# Tuning a nanobody against a MerR-type protein

The target was a bacterial protein containing a MerR-type helix-turn-helix domain. The site was a mostly helical surface that mixed hydrophobic side chains with polar and acidic ones.

Target sequence: MLIGELAKTTGLSKDTIRFYEKMGLIDADERQAGTRTYKEFSPLMVERLMMITQGKSLGFTLNEIKYLIQAWGNDIMPTDEKIRVIDSKLEEISEKIQQLEQIKIYLTAKRNGIIGKADIVSG

Starting nanobody: QLQLVESGGGLVQAGGSMRLSCAASRNIRFLPMGWHRQAPGKQRELVAKIMGTFTYYADSVKGRFTISRDNTKNTVYLQMNSLKVEDTAVYYCAARELFGFEDYWGQGTQVTVSS

Backbone model:
Amino acid sequence: MLIGELAKTTGLSKDTIRFYEKMGLIDADERQAGTRTYKEFSPLMVERLMMITQGKSLGFTLNEIKYLIQAWGNDIMPTDEKIRVIDSKLEEISEKIQQLEQIKIYLTAKRNGIIGKADIVSG
Amino acid sequence: QLQLVESGGGLVQAGGSMRLSCAASRNIRFLPMGWHRQAPGKQRELVAKIMGTFTYYADSVKGRFTISRDNTKNTVYLQMNSLKVEDTAVYYCAARELFGFEDYWGQGTQVTVSS
């Protein structure tokens, strides 16, 4: 299928599809039409795009997803490596949660300080 | 592990509408979900898939069917409009494992479109 059909079918922009192809996340065959070349995507790329979407939703980077589709998606990754991939992502997420909690504490205190200062001035 | 239960099937006149529901036993926010169907004597075929805002539809249903999800209810929907007799089938909800193939299936719900 051509990029226009792939974009229409999946709801992704052509720019997103081109970017993923440039990164090697999806594959196209080059075809000739007169003096111009164009790219043709296998229908299997719809499934690949779905895997990319899933990986992004879980906080994996595109570079991580590229490797995971190849190794995990083709069922060649050993179980202990799959566990290490998940454990590494869980650790990363735990650090982000802690950072967000500290930001929430800070902004809460700042907000309360503003309220308290306003009460003193008005009262 | 993950249980999927379809509902909403039944008898409908051609040209009518029907909404199927698929209730999941746990959080489906991060799972590619889909609908498949199997007509009598035919192979099971993909109807629609959803992951986040990404959707896919088989050519035979484009413009007539809409897949959606409600993550707060752990439910996936298939809105079927302009139904045809050819849409008569058992409809199955499916979910995919992380980076894998579809490994979880519901029991199916019968949709019968009469002329």

All structures and outcomes here came from computational predictions, not from measurements. Numbering is sequential along each chain rather than by an antibody scheme. Each trial was compared with the template, meaning the best design up to that point.

## 1. P32A

Following P32A, predicted binding to the target was reduced. This CDR1 proline had rested against target M50 and Q54, whereas alanine reached only M50, and the contacts of binder L98 shifted too. Alanine was probably too small to cover this patch.

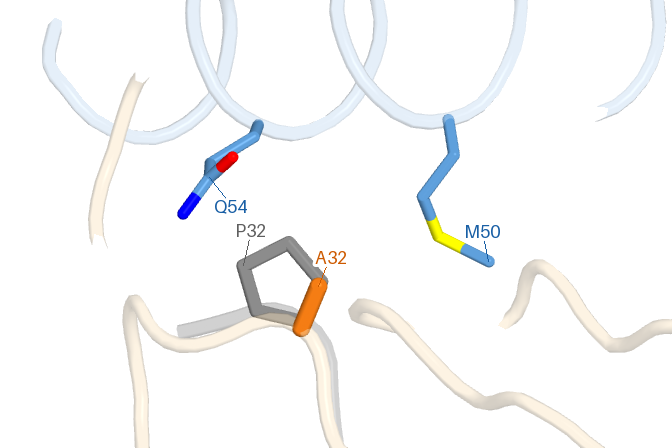
P32A beside target M50 and Q54, with the old side chain gray, the new one orange and target residues blue. Throughout, dashed lines are the polar contacts of just the one model drawn; a bond that most other predictions lack is treated as absent in the text.

## 2. F54I

Our model estimated that F54I boosted binding. The CDR2 phenylalanine had touched target T10, L12, V46, L49 and M50, and isoleucine kept only T10, L49 and M50. A compact, branched side chain may have fitted better despite its smaller footprint. F54I entered the template.

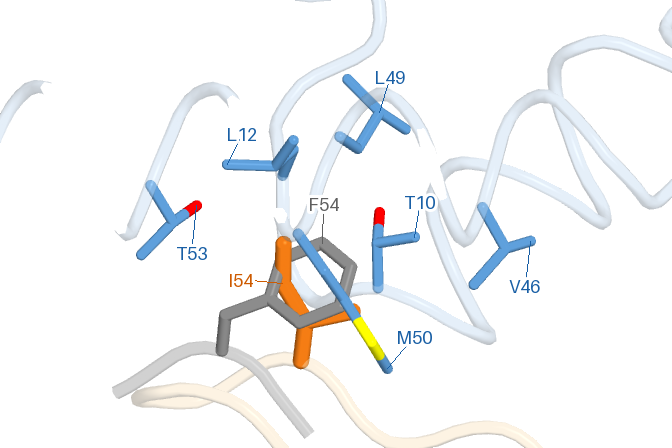
F54I among target T10, L12, V46, L49 and M50.

## 3. L31S/L98F

The computed annotation for L31S/L98F was affinity-reducing. CDR1 position 31 only grazed target Q54 with either residue. In CDR3, phenylalanine kept leucine's contact with target W72 and added L58 and F60. Those gains did not explain the decline, and neither substitution was tested alone.

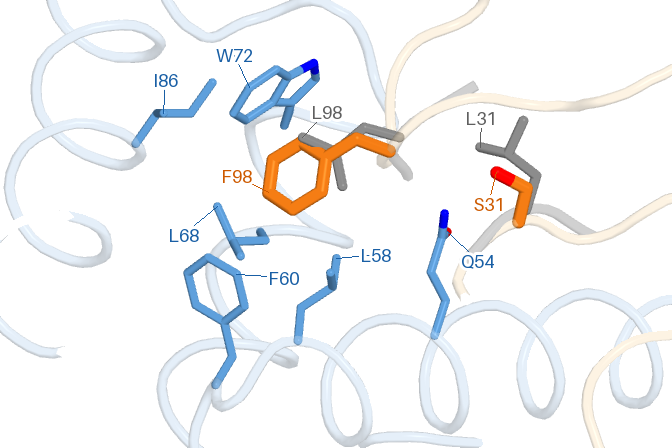
L31S/L98F with target Q54, L58, F60 and W72.

## 4. T55K/F101K

All told, the T55K/F101K variant was predicted to bind more strongly. CDR2 position 55 stayed at the fringe, near target T9. In CDR3, K101 kept the contact with target G73 and added N74, while binder L98 gained a backbone hydrogen bond to target W72. Lysine may have suited the polar surface near target D75, but the credit could not be divided. Both substitutions were carried forward.

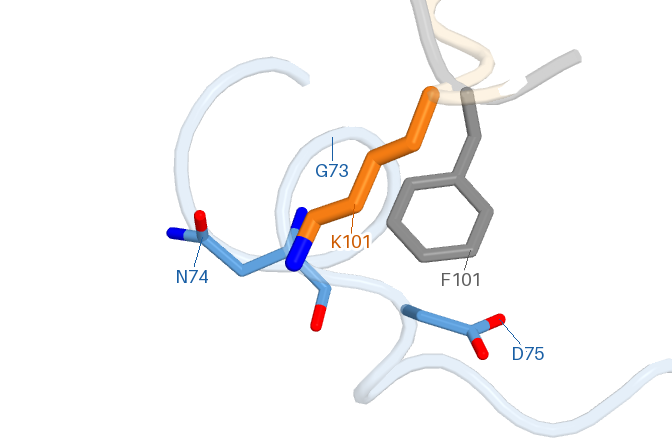
F101K near target G73, N74 and D75.

## 5. E97Y

Binding-wise, the E97Y variant was modelled as impaired. Both glutamate and tyrosine at this CDR3 position merely brushed target Q54, so the contacts offered no explanation.

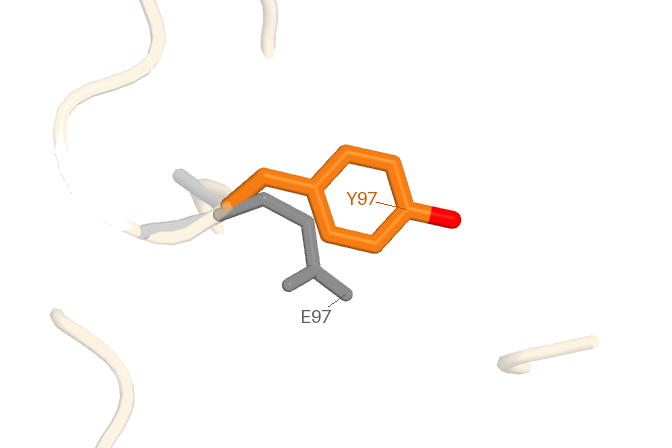
E97Y, with no target residue close enough to draw.

## 6. L98Y

L98Y was expected to weaken binding. Leucine had contacted target Q54, L58 and W72, with a backbone hydrogen bond to W72. Tyrosine left W72, added target M51, G55 and F60, and hydrogen-bonded to the M51 backbone. The salt bridge from binder R96 to target E47 vanished, as did that from binder K62 to target E5, suggesting that the bulky ring shifted the wider interface.

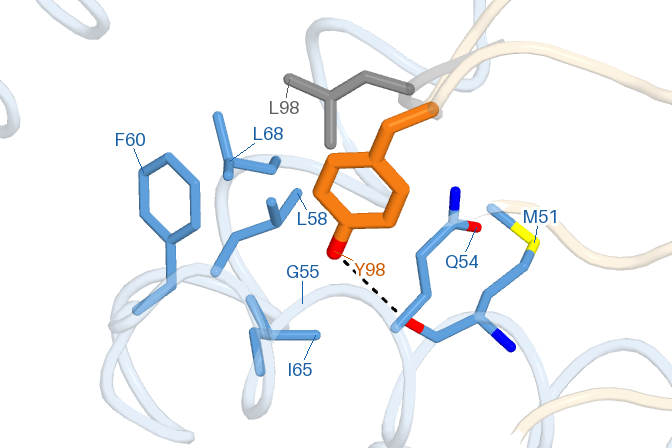
L98Y with target M51, Q54, G55, L58 and F60.

## 7. M51I

Following M51I in the binder's CDR2, computed binding was reduced. Both side chains lay against target M50, T53 and Q54, but binder I54 traded target L49 for T53, and binder K101 lost target N74. Branching close to the backbone may have nudged the loop.

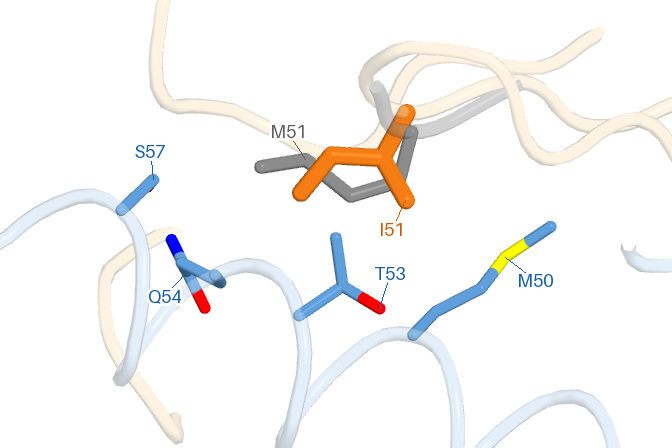
Binder M51I against target M50, T53, Q54 and S57.

## 8. F99I

Our model estimated that F99I greatly diminished binding. The CDR3 ring had spanned target G55, L68, I69 and W72, while isoleucine reached only L68 and W72. Binder R96 also lost its salt bridge to target E47, and binder L98 its backbone hydrogen bond to W72. Hydrophobicity alone was apparently insufficient: the broad ring likely helped seat the whole loop.

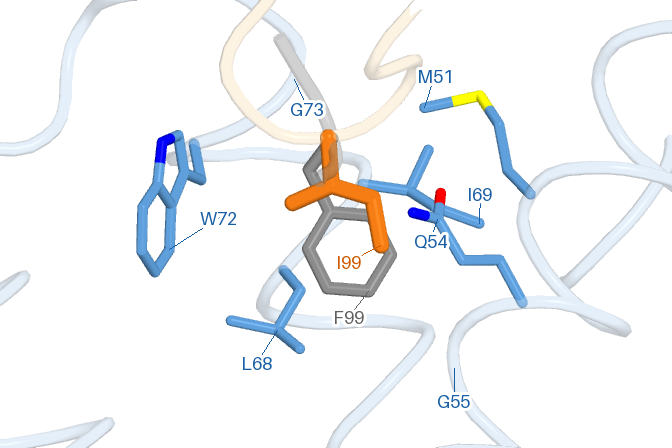
F99I with target G55, L68, I69 and W72.

## 9. P32I

The prediction classed P32I as affinity-enhancing. In this template, proline touched only target Q54, whereas isoleucine covered M50 as well. Binder R96 gained a backbone hydrogen bond to Q54, although binder L98 let go of target W72. A larger aliphatic group plausibly filled space that alanine could not. P32I joined the template.

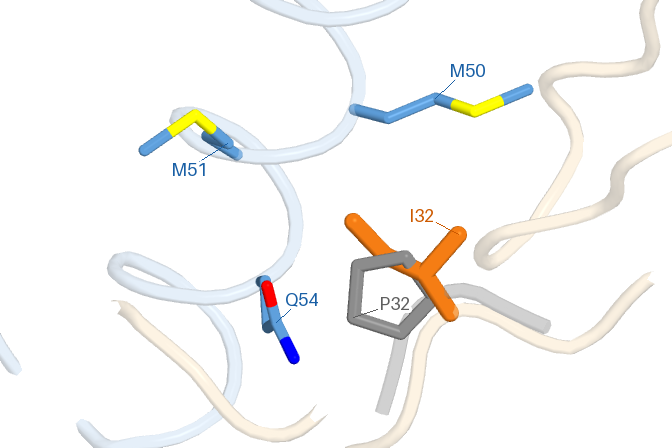
P32I beside target M50, M51 and Q54.

## 10. F30A/I32L

All told, the F30A/I32L variant was predicted to bind about as well as the template, which was kept. In CDR1, A30 lost target S57 but retained L58 and the backbone hydrogen bond to Q54, a bond that needs no particular side chain. Binder L32 held target M50 but lost Q54. The ring at position 30 looked dispensable, unless the substitutions offset each other.

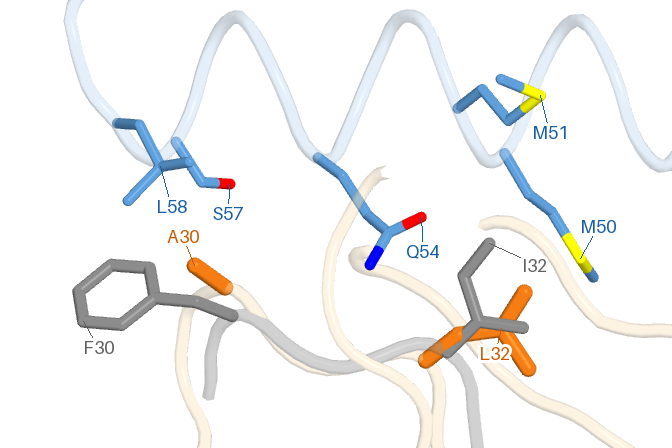
F30A/I32L with target M50, Q54, S57 and L58.

## 11. I54F

Binding-wise, the I54F variant was impaired in the prediction. Restoring phenylalanine added target V46 to the contacts with T10, L49 and M50. As in trial 2, shape seemed to matter more here than reach.

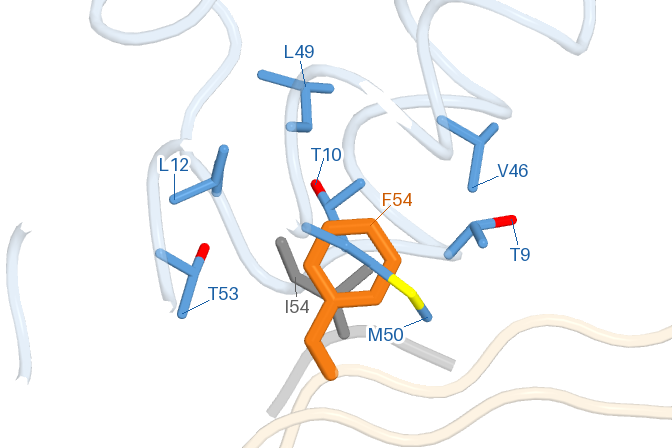
I54F among target T10, V46, L49 and M50.

## 12. L98Q

L98Q was expected to weaken binding. Glutamine stayed against target Q54 and L58 and hydrogen-bonded to the G55 backbone, but lost F60. The new bond probably did not repay the cost of stripping water from an amide in a largely nonpolar spot.

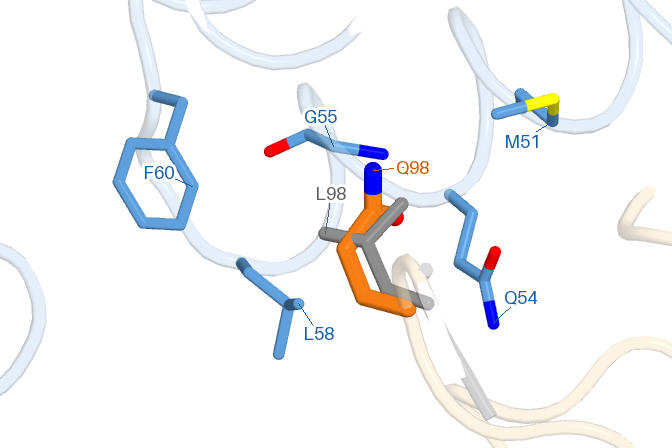
L98Q with target Q54, G55, L58 and F60.

## 13. I32T/R96L

Following I32T/R96L, modelled binding was reduced. The smaller, more polar threonine only skimmed target M50 and Q54, where isoleucine had sat firmly. In CDR3, L96 made no stable target contact, and the backbone hydrogen bond to Q54 from this position was gone. Either loss could have been responsible.

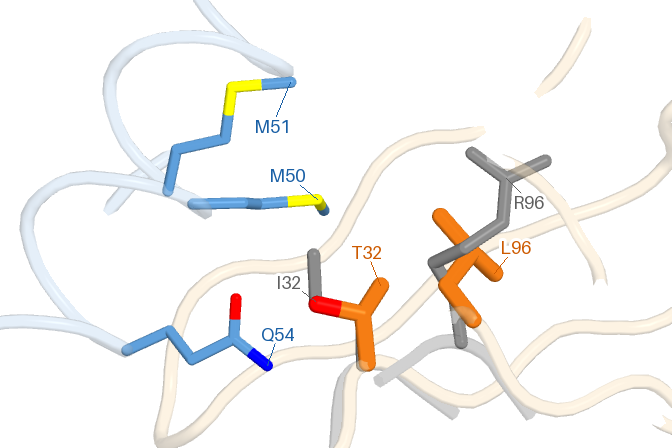
I32T/R96L near target M50, M51 and Q54.

## 14. M51Y/I54Q

Our model estimated that M51Y/I54Q left binding about the same, so the pair was not adopted. Binder Y51 gave up target M50 but hydrogen-bonded to S57. The new glutamine exchanged isoleucine's hydrophobic contacts for hydrogen bonds to target T53 and the T10 backbone. Polar bonds may have compensated for the lost packing.

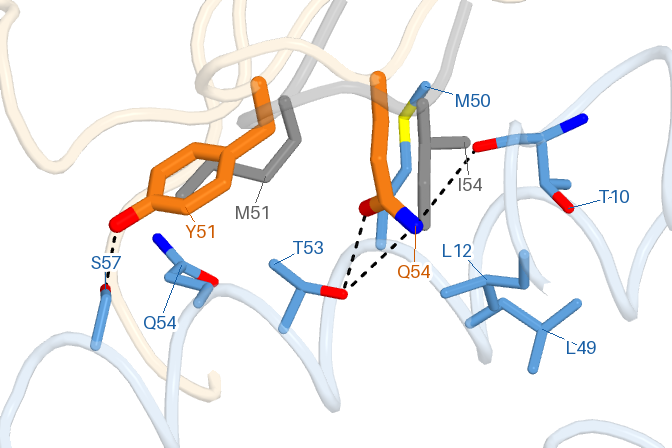
Binder M51Y/I54Q with target T10, L49, M50, T53 and S57.

## 15. Y56S

The computed annotation for Y56S was roughly affinity-neutral. The CDR2 tyrosine had leaned on target V46, while serine hardly reached V46 or M50. The salt bridge between framework K62 and target E5 also disappeared, so neither interaction seemed essential. The template kept tyrosine.

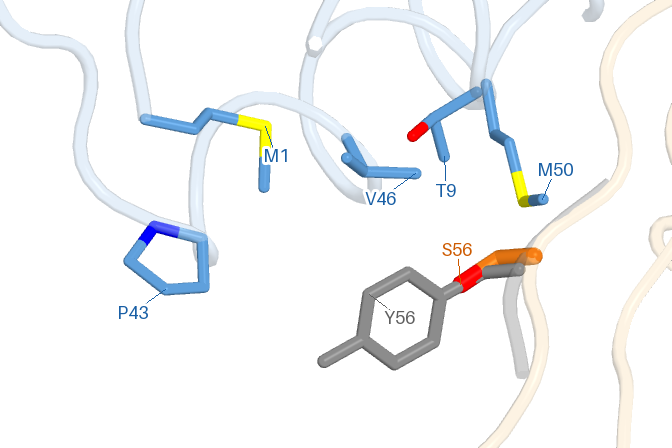
Y56S near target T9, P43, V46 and M50.

## 16. I54Y/R96H

All told, the I54Y/R96H variant was predicted to bind far more weakly. Tyrosine retained target T10 but lost L49 and M50, and H96 lacked arginine's backbone hydrogen bond to target Q54. A poorly fitting ring would agree with the phenylalanine results at position 54, but its share of the damage was not isolated.

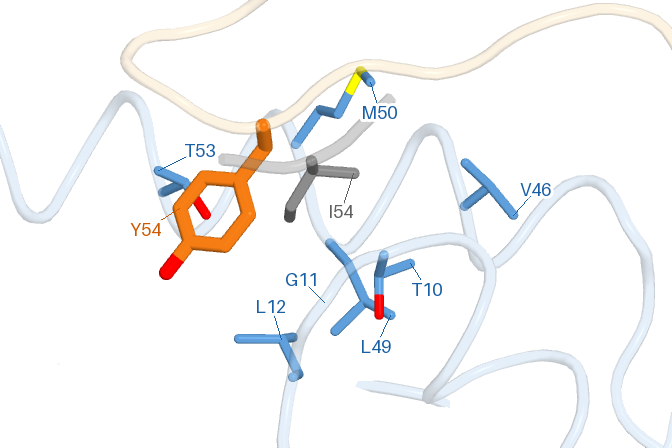
I54Y with target T10, L49, M50 and T53.

## 17. K49R

Binding-wise, the K49R variant was modelled as essentially unchanged. Arginine preserved this CDR2 position's salt bridge to target E47 and its contact with M50, though binder K62 lost target E5. Either long, positive side chain appeared adequate, and lysine stayed.

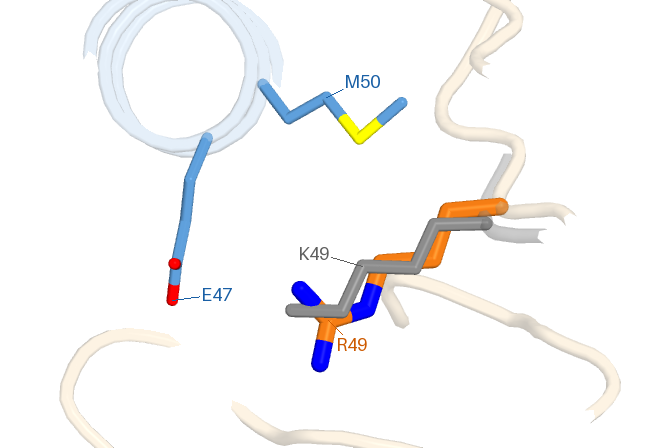
K49R facing target E47 and M50.

## 18. F30Y

F30Y was expected to leave binding much as it was. Tyrosine kept the contacts with target S57 and L58 and the backbone hydrogen bond to Q54. Its hydroxyl found no evident partner, and the substitution was not retained.

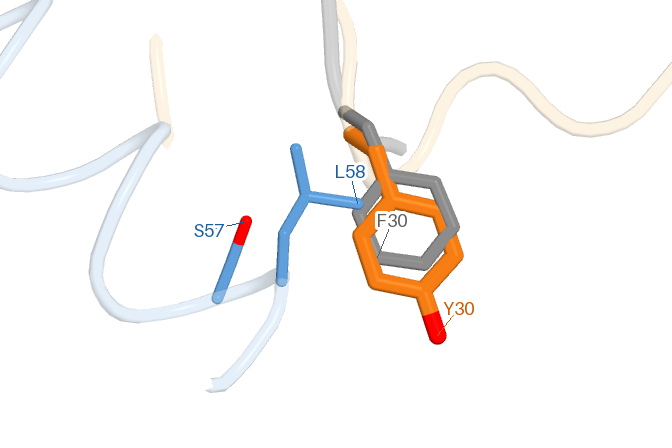
F30Y beside target S57 and L58.

## The resulting design and what the target favored

The best design came from trial 9 and carried P32I/F54I/T55K/F101K. It was predicted to bind far better than the starting nanobody, with a confidently modelled interface.

Final sequence: QLQLVESGGGLVQAGGSMRLSCAASRNIRFLIMGWHRQAPGKQRELVAKIMGTIKYYADSVKGRFTISRDNTKNTVYLQMNSLKVEDTAVYYCAARELFGKEDYWGQGTQVTVSS

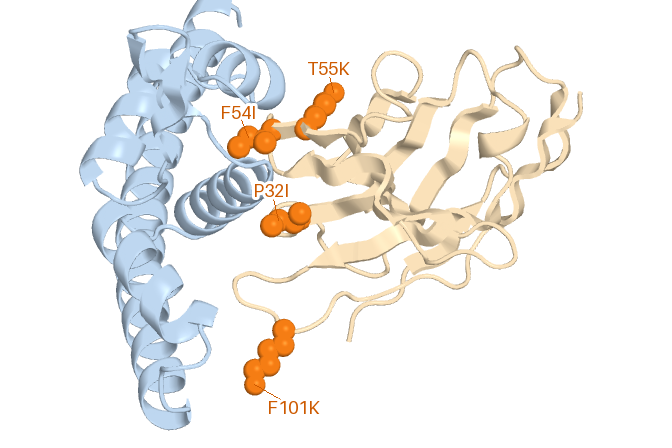
The final complex, with the target pale blue, the binder pale orange and side chains that differ from the start as orange spheres.

The predictions favored a hydrophobic core with closely matched shapes. In CDR3, that meant an aromatic F99 against target M51, L68, I69 and W72, next to an aliphatic L98 against target Q54, L58 and F60. Around target M50, they favored isoleucine at binder positions 32 and 54 and a flexible methionine at 51, although the hydrogen-bonding M51Y/I54Q pair did about as well.

Polar contacts surrounded that core. Binder F30 and R96 made backbone hydrogen bonds to target Q54, and binder K49, K62 and K101 paired with target E47, E5 and D75, respectively, though the E5 bridge appeared expendable. Binder position 49 accepted either lysine or arginine, and positions 30 and 56 tolerated the changes tried.

On the binder, the predictions argued most strongly against trading the F99 ring for isoleucine and against I54Y/R96H. They also disfavored small residues at 32, isoleucine at 51, aromatics at 54, tyrosine at 97, and aromatic or polar replacements at 98. Extra contacts alone were a poor guide to better predicted binding.